The target was a pyridoxamine 5'-phosphate oxidase family protein from Lactobacillus intestinalis.

Target sequence: MRKEIPVLTDDLIKEKFLDIIVASFQTMIFATIDDNNHGHSNAADIELRDGEKLVFSTIVNGAFYNRLKKHPYISITGLKGDKTMNSLAFTVNGKVKEVDSSYLNKIYETHPEMKDIDATDPDSSKDTLRPFAIEPIDGQVYY

Starting nanobody, numbered sequentially along the chain: QVQLQESGGGLVQPGGSLRLSCAASGTDASLFFMGWYRQAPGKERELVASIFIDDSTEYAESVEGRFTISRDNVKNTLYLQMNSLKPEDTAMYYCRDFIFDSWGQGTQVTVSS

This is the structural model for those sequences.
Amino acid sequence: MRKEIPVLTDDLIKEKFLDIIVASFQTMIFATIDDNNHGHSNAADIELRDGEKLVFSTIVNGAFYNRLKKHPYISITGLKGDKTMNSLAFTVNGKVKEVDSSYLNKIYETHPEMKDIDATDPDSSKDTLRPFAIEPIDGQVYY
Amino acid sequence: QVQLQESGGGLVQPGGSLRLSCAASGTDASLFFMGWYRQAPGKERELVASIFIDDSTEYAESVEGRFTISRDNVKNTLYLQMNSLKPEDTAMYYCRDFIFDSWGQGTQVTVSS
């Protein structure tokens, strides 16, 4: 039987949950809405944790960026396991806000491989990326 | 990553008790979602008990009422209290971290007169 366990209500559970999101999930699925209230999903990485905030970046003026600016409520989901009976879904629902460029500096310090990507990918650079912070509202583990 | 080390196995008479321990170490040790499995000779590994971060537990029907899973977040240690042991409980017992899919090396439990 599958269970849904809230994970942002107890301080200890919340701290461990947020750390696992950053440490264990390299790619999460982000759910956003458009102006017609239609859902969209895309993959992106949670790059770091700053207090209770989860920080990521995306390319400026793309469809995903524009949806975040207009509709700043999102859900992100990570999946662990390869079978229904051994699968876990980690979900965070939250409000996003574009944050100061100092967060992009922090992302590059935490993930120095991004400098190598910038040097070899003409579409990737600090000039084209914008950092966002998710302030979690609630979250669940479904197992 | 997470490293897991089981201990506490041994030889015990039917009706006896044992407590297994699983020490978790590593930078990511959290005990967020943990379980005990067992494998008898010639059989597939089976889930015996699991515990989630909110202390909710699940047990295999064959051990419910006799086994109790618990954890100590200060010591980063998972436990399995086994009471009323039967010969069919004889197996190698393994600790698992479900988040990182990490396993211990196992500890042998033998229930024999």

All structures and changes in binding described here were predicted by computation, and none was measured.

## Candidate 1

Phe32Gly in CDR1 and Asp54Tyr in CDR2 reduced predicted binding. Phe32 had rested against target Lys16, Phe17, Ile20, Phe90 and Val141, and Asp54 against target Ile5. The variant could not be placed reliably. Glycine offers no side chain to that mostly hydrophobic patch, a plausible cost, though the tyrosine may also have contributed. The starting nanobody remained the working design.

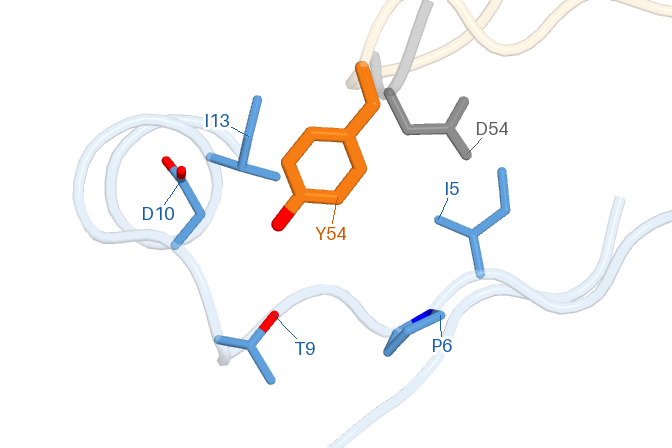
Asp54Tyr near target Ile5, Pro6 and Ile13, with the old side chain gray, the new one orange and target residues blue. The close-ups each come from a single predicted structure, whose polar contacts are dashed; the text counts only contacts that most of the models share.

## Candidate 2

With Ile53Met in CDR2 and Phe100Leu in CDR3, computed binding went down. Ile53 had touched target Ile13, and Phe100 target Ser24. Both replacements were still hydrophobic, so shape may have mattered, but the modelled complex was too uncertain to tell. Neither was kept.

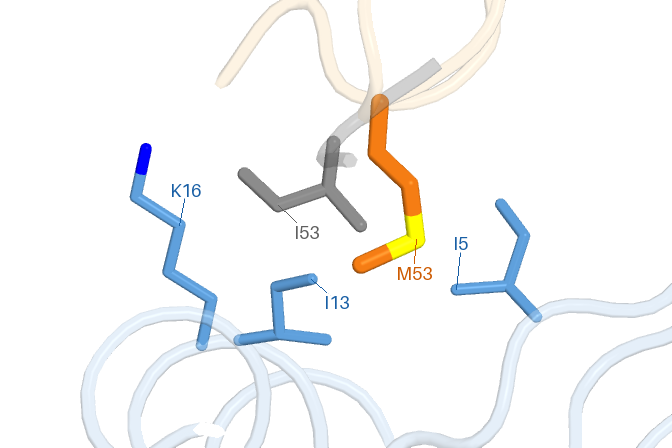
Ile53Met beside target Ile5, Ile13 and Lys16.

## Candidate 3

Phe52Gln in CDR2 with Ile99Glu in CDR3 was inferior by the score and was dropped. Phe52 had covered target Ile5, Val141 and Tyr143, while Ile99 lay against target Ile20 and Phe90. No dependable structure emerged. Both substitutions put polar groups where nonpolar surfaces had met, which probably made burial less favorable.

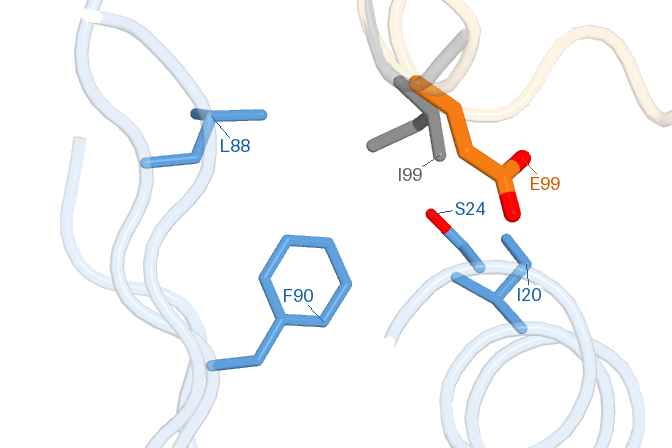
Ile99Glu, overlaid on the earlier design's pose, near target Ile20, Leu88 and Phe90.

## Candidate 4

Phe32Asp in CDR1 and Phe98Tyr in CDR3 improved predicted binding. Asp32 gave up most of the ring's hydrophobic contacts, but stayed against target Ile20 and formed a salt bridge with target Lys16. Tyr98 settled against target Leu88, which Phe98 had only grazed.

Binder Phe33 gained contact with target Ile20 and Val141, perhaps compensating for the missing ring, and binder Glu58 met target Tyr143. Binder Ser30 lost its backbone hydrogen bond to target Lys16, and binder Phe52 left target Val141. The new charge pairing may have helped, although neither substitution was tested alone. Both entered the working design.

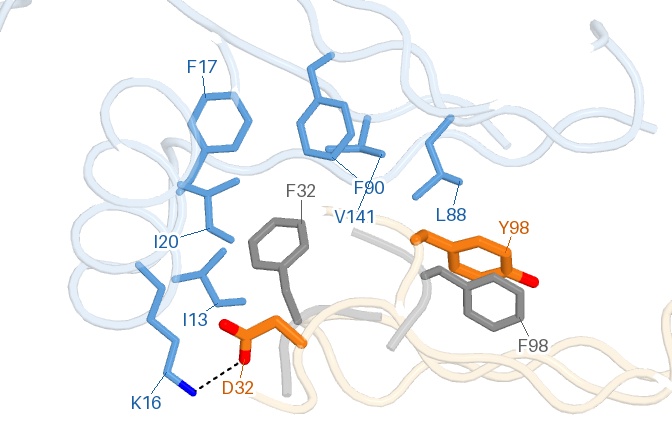
Phe32Asp and Phe98Tyr with target Lys16, Ile20, Leu88 and Phe90.

## Candidate 5

Computed binding fell sharply with Ser30Ala in CDR1 and Ser56Phe in CDR2. Ser30 had no persistent contact in the working design, and Ser56 only brushed target Ile5 and Tyr143. These faint contacts did not explain the loss, and the variant's position on the target was uncertain. The pair was discarded.

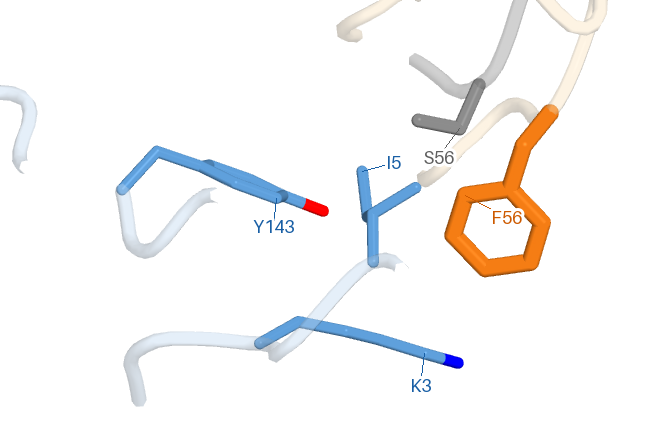
Ser56Phe near target Lys3, Ile5 and Tyr143.

## Candidate 6

Phe33Leu in CDR1, together with Tyr98Phe in CDR3, was far inferior by the score. Phe33 had spanned target Ile20, Leu88, Phe90 and Val141, and Tyr98 had leaned on target Leu88. No trustworthy complex was obtained. Leucine may have been too small for the patch under Phe33, though the reversion at 98 could share the blame. The working design stood.

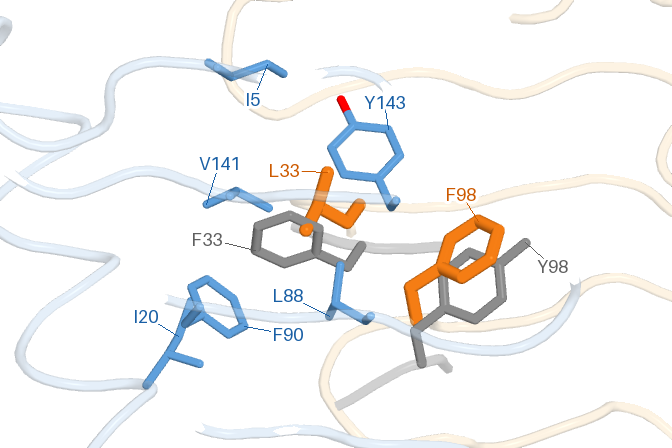
Phe33Leu and Tyr98Phe among target Ile20, Leu88, Phe90 and Val141.

## Candidate 7

Glu58Ile in CDR2 and Ile99Glu in CDR3 greatly reduced predicted binding and were not retained. Glu58 had lain against target Tyr143. Ile99 had contacted target Ile20 and Phe90, with a backbone hydrogen bond to target Lys80. The new arrangement could not be modelled with confidence. As in candidate 3, a carboxylate at 99 probably suited its hydrophobic surroundings poorly.

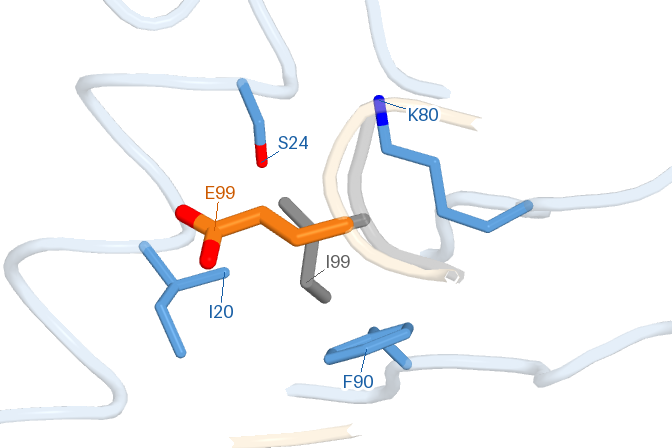
Ile99Glu, superimposed on the earlier design's pose, with target Ile20, Lys80 and Phe90.

## Candidate 8

With Ser56Phe and Glu58Lys, both in CDR2, computed binding went up substantially. Phe56 lay against target Lys3 and Tyr143, offering much more surface than serine. Lys58 only skimmed target Asn86 and Tyr143, making less contact with the tyrosine than glutamate had. Framework Tyr37 gained contact and a hydrogen bond with target Thr84, while binder Asp32 moved off target Ile20 and against Lys16.

Ser56Phe had also been in candidate 5, so the ring was no guarantee of a gain. The charge reversal at 58, or the combination, may have seated the nanobody better. Both substitutions were carried forward.

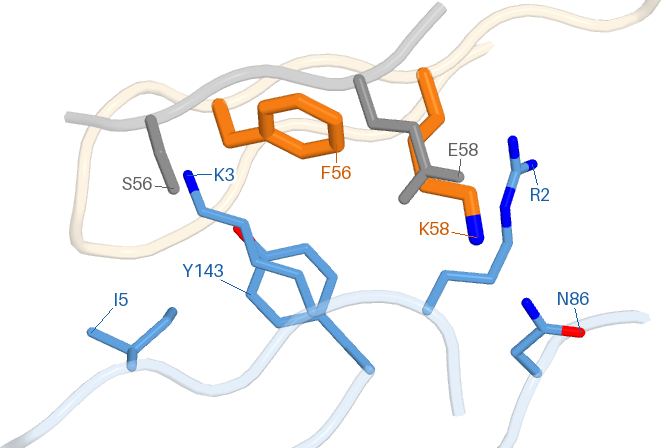
Glu58Lys and Ser56Phe near target Lys3, Asn86 and Tyr143.

## Candidate 9

Predicted binding was much reduced by Phe52Glu and Phe56Ser in CDR2. Phe52 had contacted target Leu88 and Tyr143, and Phe56 target Lys3 and Tyr143. The variant had no reliable placement. Removing both rings from around the tyrosine, and putting a charge beside the leucine, may have been too costly. Neither change was adopted.

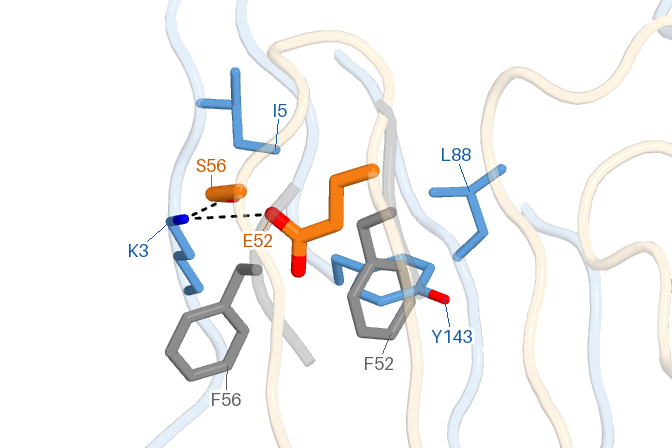
Phe52Glu and Phe56Ser with target Lys3, Leu88 and Tyr143.

## Candidate 10

Phe56Asp in CDR2 with Arg96Ile in CDR3 was inferior by the score and was set aside. Asp56 kept the ring's contact with target Tyr143, added a hydrogen bond to it and formed a salt bridge with target Lys3, but binder Asp54 lost its own bridge to that lysine. Ile96 touched target Met85 in place of arginine's salt bridge with target Asp82. Binder Tyr37 also shifted from target Thr84 to Met85, losing its hydrogen bond. The polar links given up may have outweighed those gained.

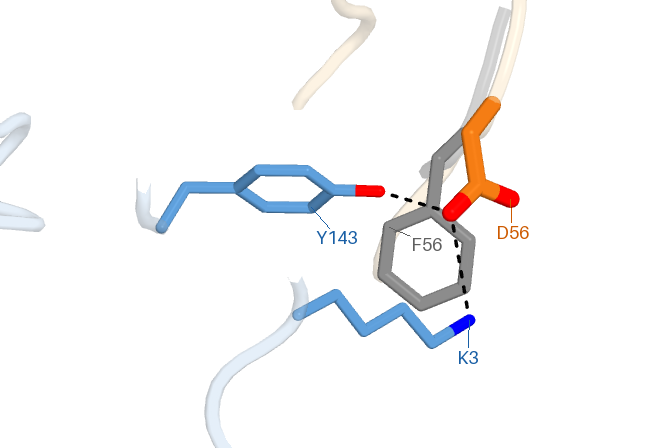
Phe56Asp beside target Lys3 and Tyr143.

## Candidate 11

Phe56Ser in CDR2 and Tyr98Leu in CDR3 raised computed binding. Ser56 replaced the ring's contacts with a hydrogen bond to target Tyr143. Leu98 held on to target Met85 but no longer reached Leu88, as tyrosine had. Binder Ile99 gained contact with target Lys80, and binder Asp54 lost its salt bridge with target Lys3.

The smaller leucine may have let CDR3 sit closer, though its effect was not isolated. The result also suggested that Phe52Glu had been the main liability in candidate 9. This variant became the working design.

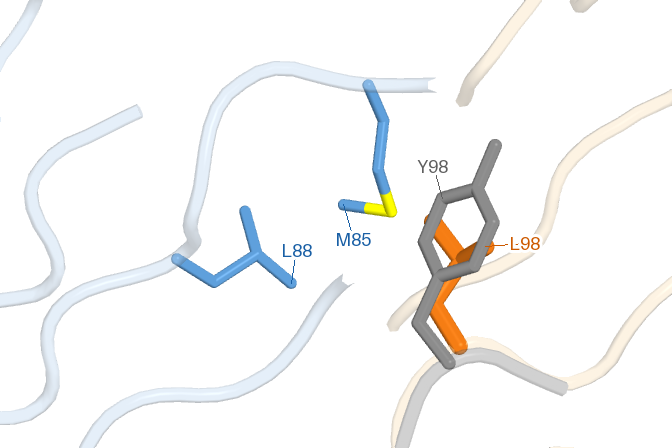
Tyr98Leu next to target Met85 and Leu88.

## Candidate 12

Ser56Thr in CDR2 and Leu98Phe in CDR3 brought a steep drop in predicted binding. Thr56 touched target Lys3, Ile5 and Tyr143 but lacked serine's hydrogen bond. Phe98 left target Met85 and only grazed Lys80. Although binder Lys58 met target Tyr143, binder Tyr37 lost target Thr84 and binder Ile53 lost target Ile5. Either substitution might have shifted the fit, and both were rejected.

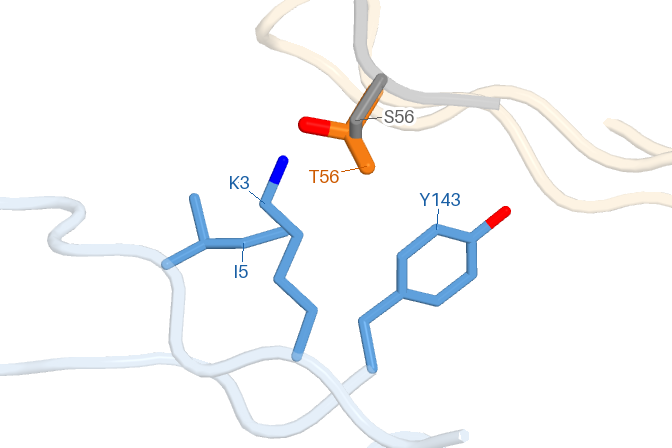
Ser56Thr near target Lys3, Ile5 and Tyr143.

## Candidate 13

Phe52Glu in CDR2 combined with Leu98Phe in CDR3 was markedly inferior by the score. Phe52 had bridged target Ile5, Leu88 and Tyr143, and Leu98 had rested on target Met85. The prediction gave no credible complex. A charge on the hydrophobic surface under 52 was again a likely cost, but both substitutions had appeared in earlier losses. The working design was unchanged.

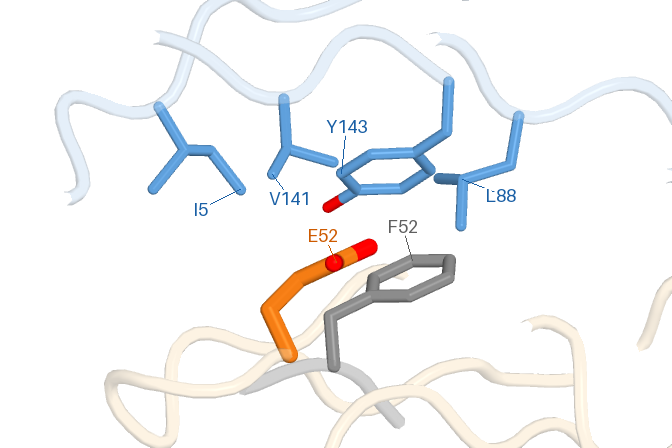
Phe52Glu among target Ile5, Leu88, Val141 and Tyr143.

## Candidate 14

For Phe52Val in CDR2 and Ile99Gln in CDR3, computed binding went down heavily. Val52 retained target Ile5 and Tyr143 but fell short of Leu88. Gln99 kept target Ile20 and the backbone hydrogen bond to Lys80, and added a hydrogen bond to Ser24, but no longer lay against Lys80 or Phe90.

Binder Lys58 gained contact with target Tyr143 and a hydrogen bond to its backbone, while binder Tyr37 left target Thr84 and binder Asp32 loosened against target Lys16. The new hydrogen bonds apparently could not repay the lost packing. The pair was not kept.

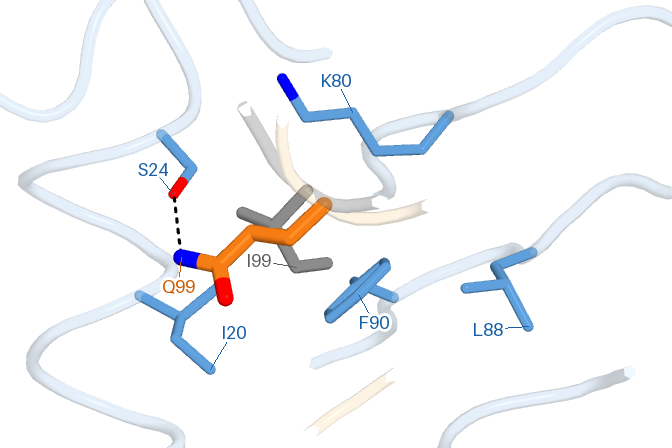
Ile99Gln with target Ile20, Ser24, Lys80 and Phe90.

## Candidate 15

Phe52Ala and Ile53Asp, both in CDR2, strongly reduced predicted binding and were discarded. Phe52 had covered target Ile5, Leu88 and Tyr143, and Ile53 had nestled among target Ile5, Ile13 and Lys16. The variant's placement was unresolved. Alanine probably left a gap, and aspartate, despite the nearby lysine, would have faced nonpolar isoleucines.

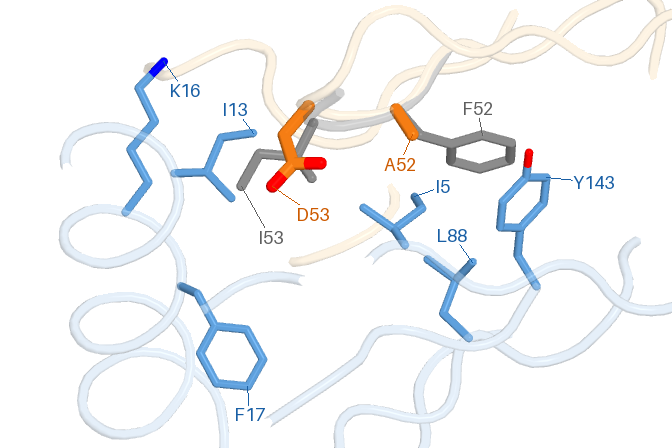
Ile53Asp and Phe52Ala, laid over the earlier design's pose, near target Ile5, Ile13, Lys16 and Tyr143.

## The resulting design

Candidate 11 was the best overall, far superior to the start by the score and with a confidently modelled interface. Its net substitutions were Phe32Asp, Glu58Lys and Phe98Leu.

Final sequence: QVQLQESGGGLVQPGGSLRLSCAASGTDASLDFMGWYRQAPGKERELVASIFIDDSTKYAESVEGRFTISRDNVKNTLYLQMNSLKPEDTAMYYCRDLIFDSWGQGTQVTVSS

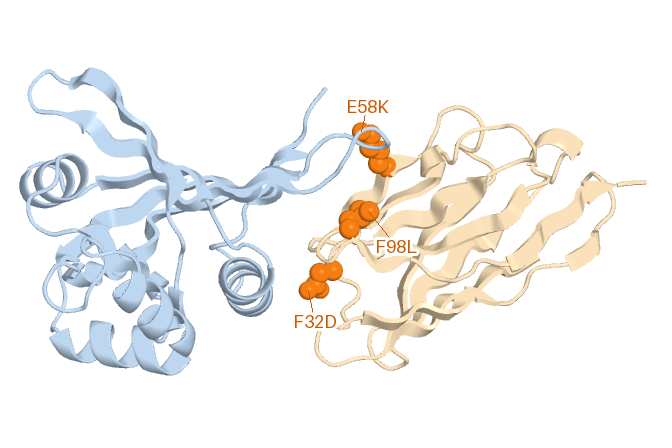
The whole final complex, with the target pale blue, the binder pale orange and side chains that differ from the start as orange spheres.

## What the predictions favored

The predictions favored a hydrophobic center: binder Phe33 over target Ile20, Leu88, Phe90 and Val141, Phe52 over target Ile5, Leu88 and Tyr143, and Ile99 against target Ile20, Lys80 and Phe90. Binder Ile53 extended it to target Ile13, Leu98 to target Met85, and Phe100 to target Ala23 and Ser24.

Around this center they favored matched polar partners: binder Asp32 with target Lys16, Arg96 with target Asp82 and Thr84, Tyr37 with target Thr84, and Ser56 with target Tyr143. Lysine at 58 accompanied a large predicted gain, although it made no firm contact in the final model.

Because substitutions came in pairs, these preferences remained inferences. The predictions argued against shrinking or charging Phe52, making Ile99 polar or returning phenylalanine to 98. With less evidence, they also discouraged replacing Phe33, Ile53 or Arg96.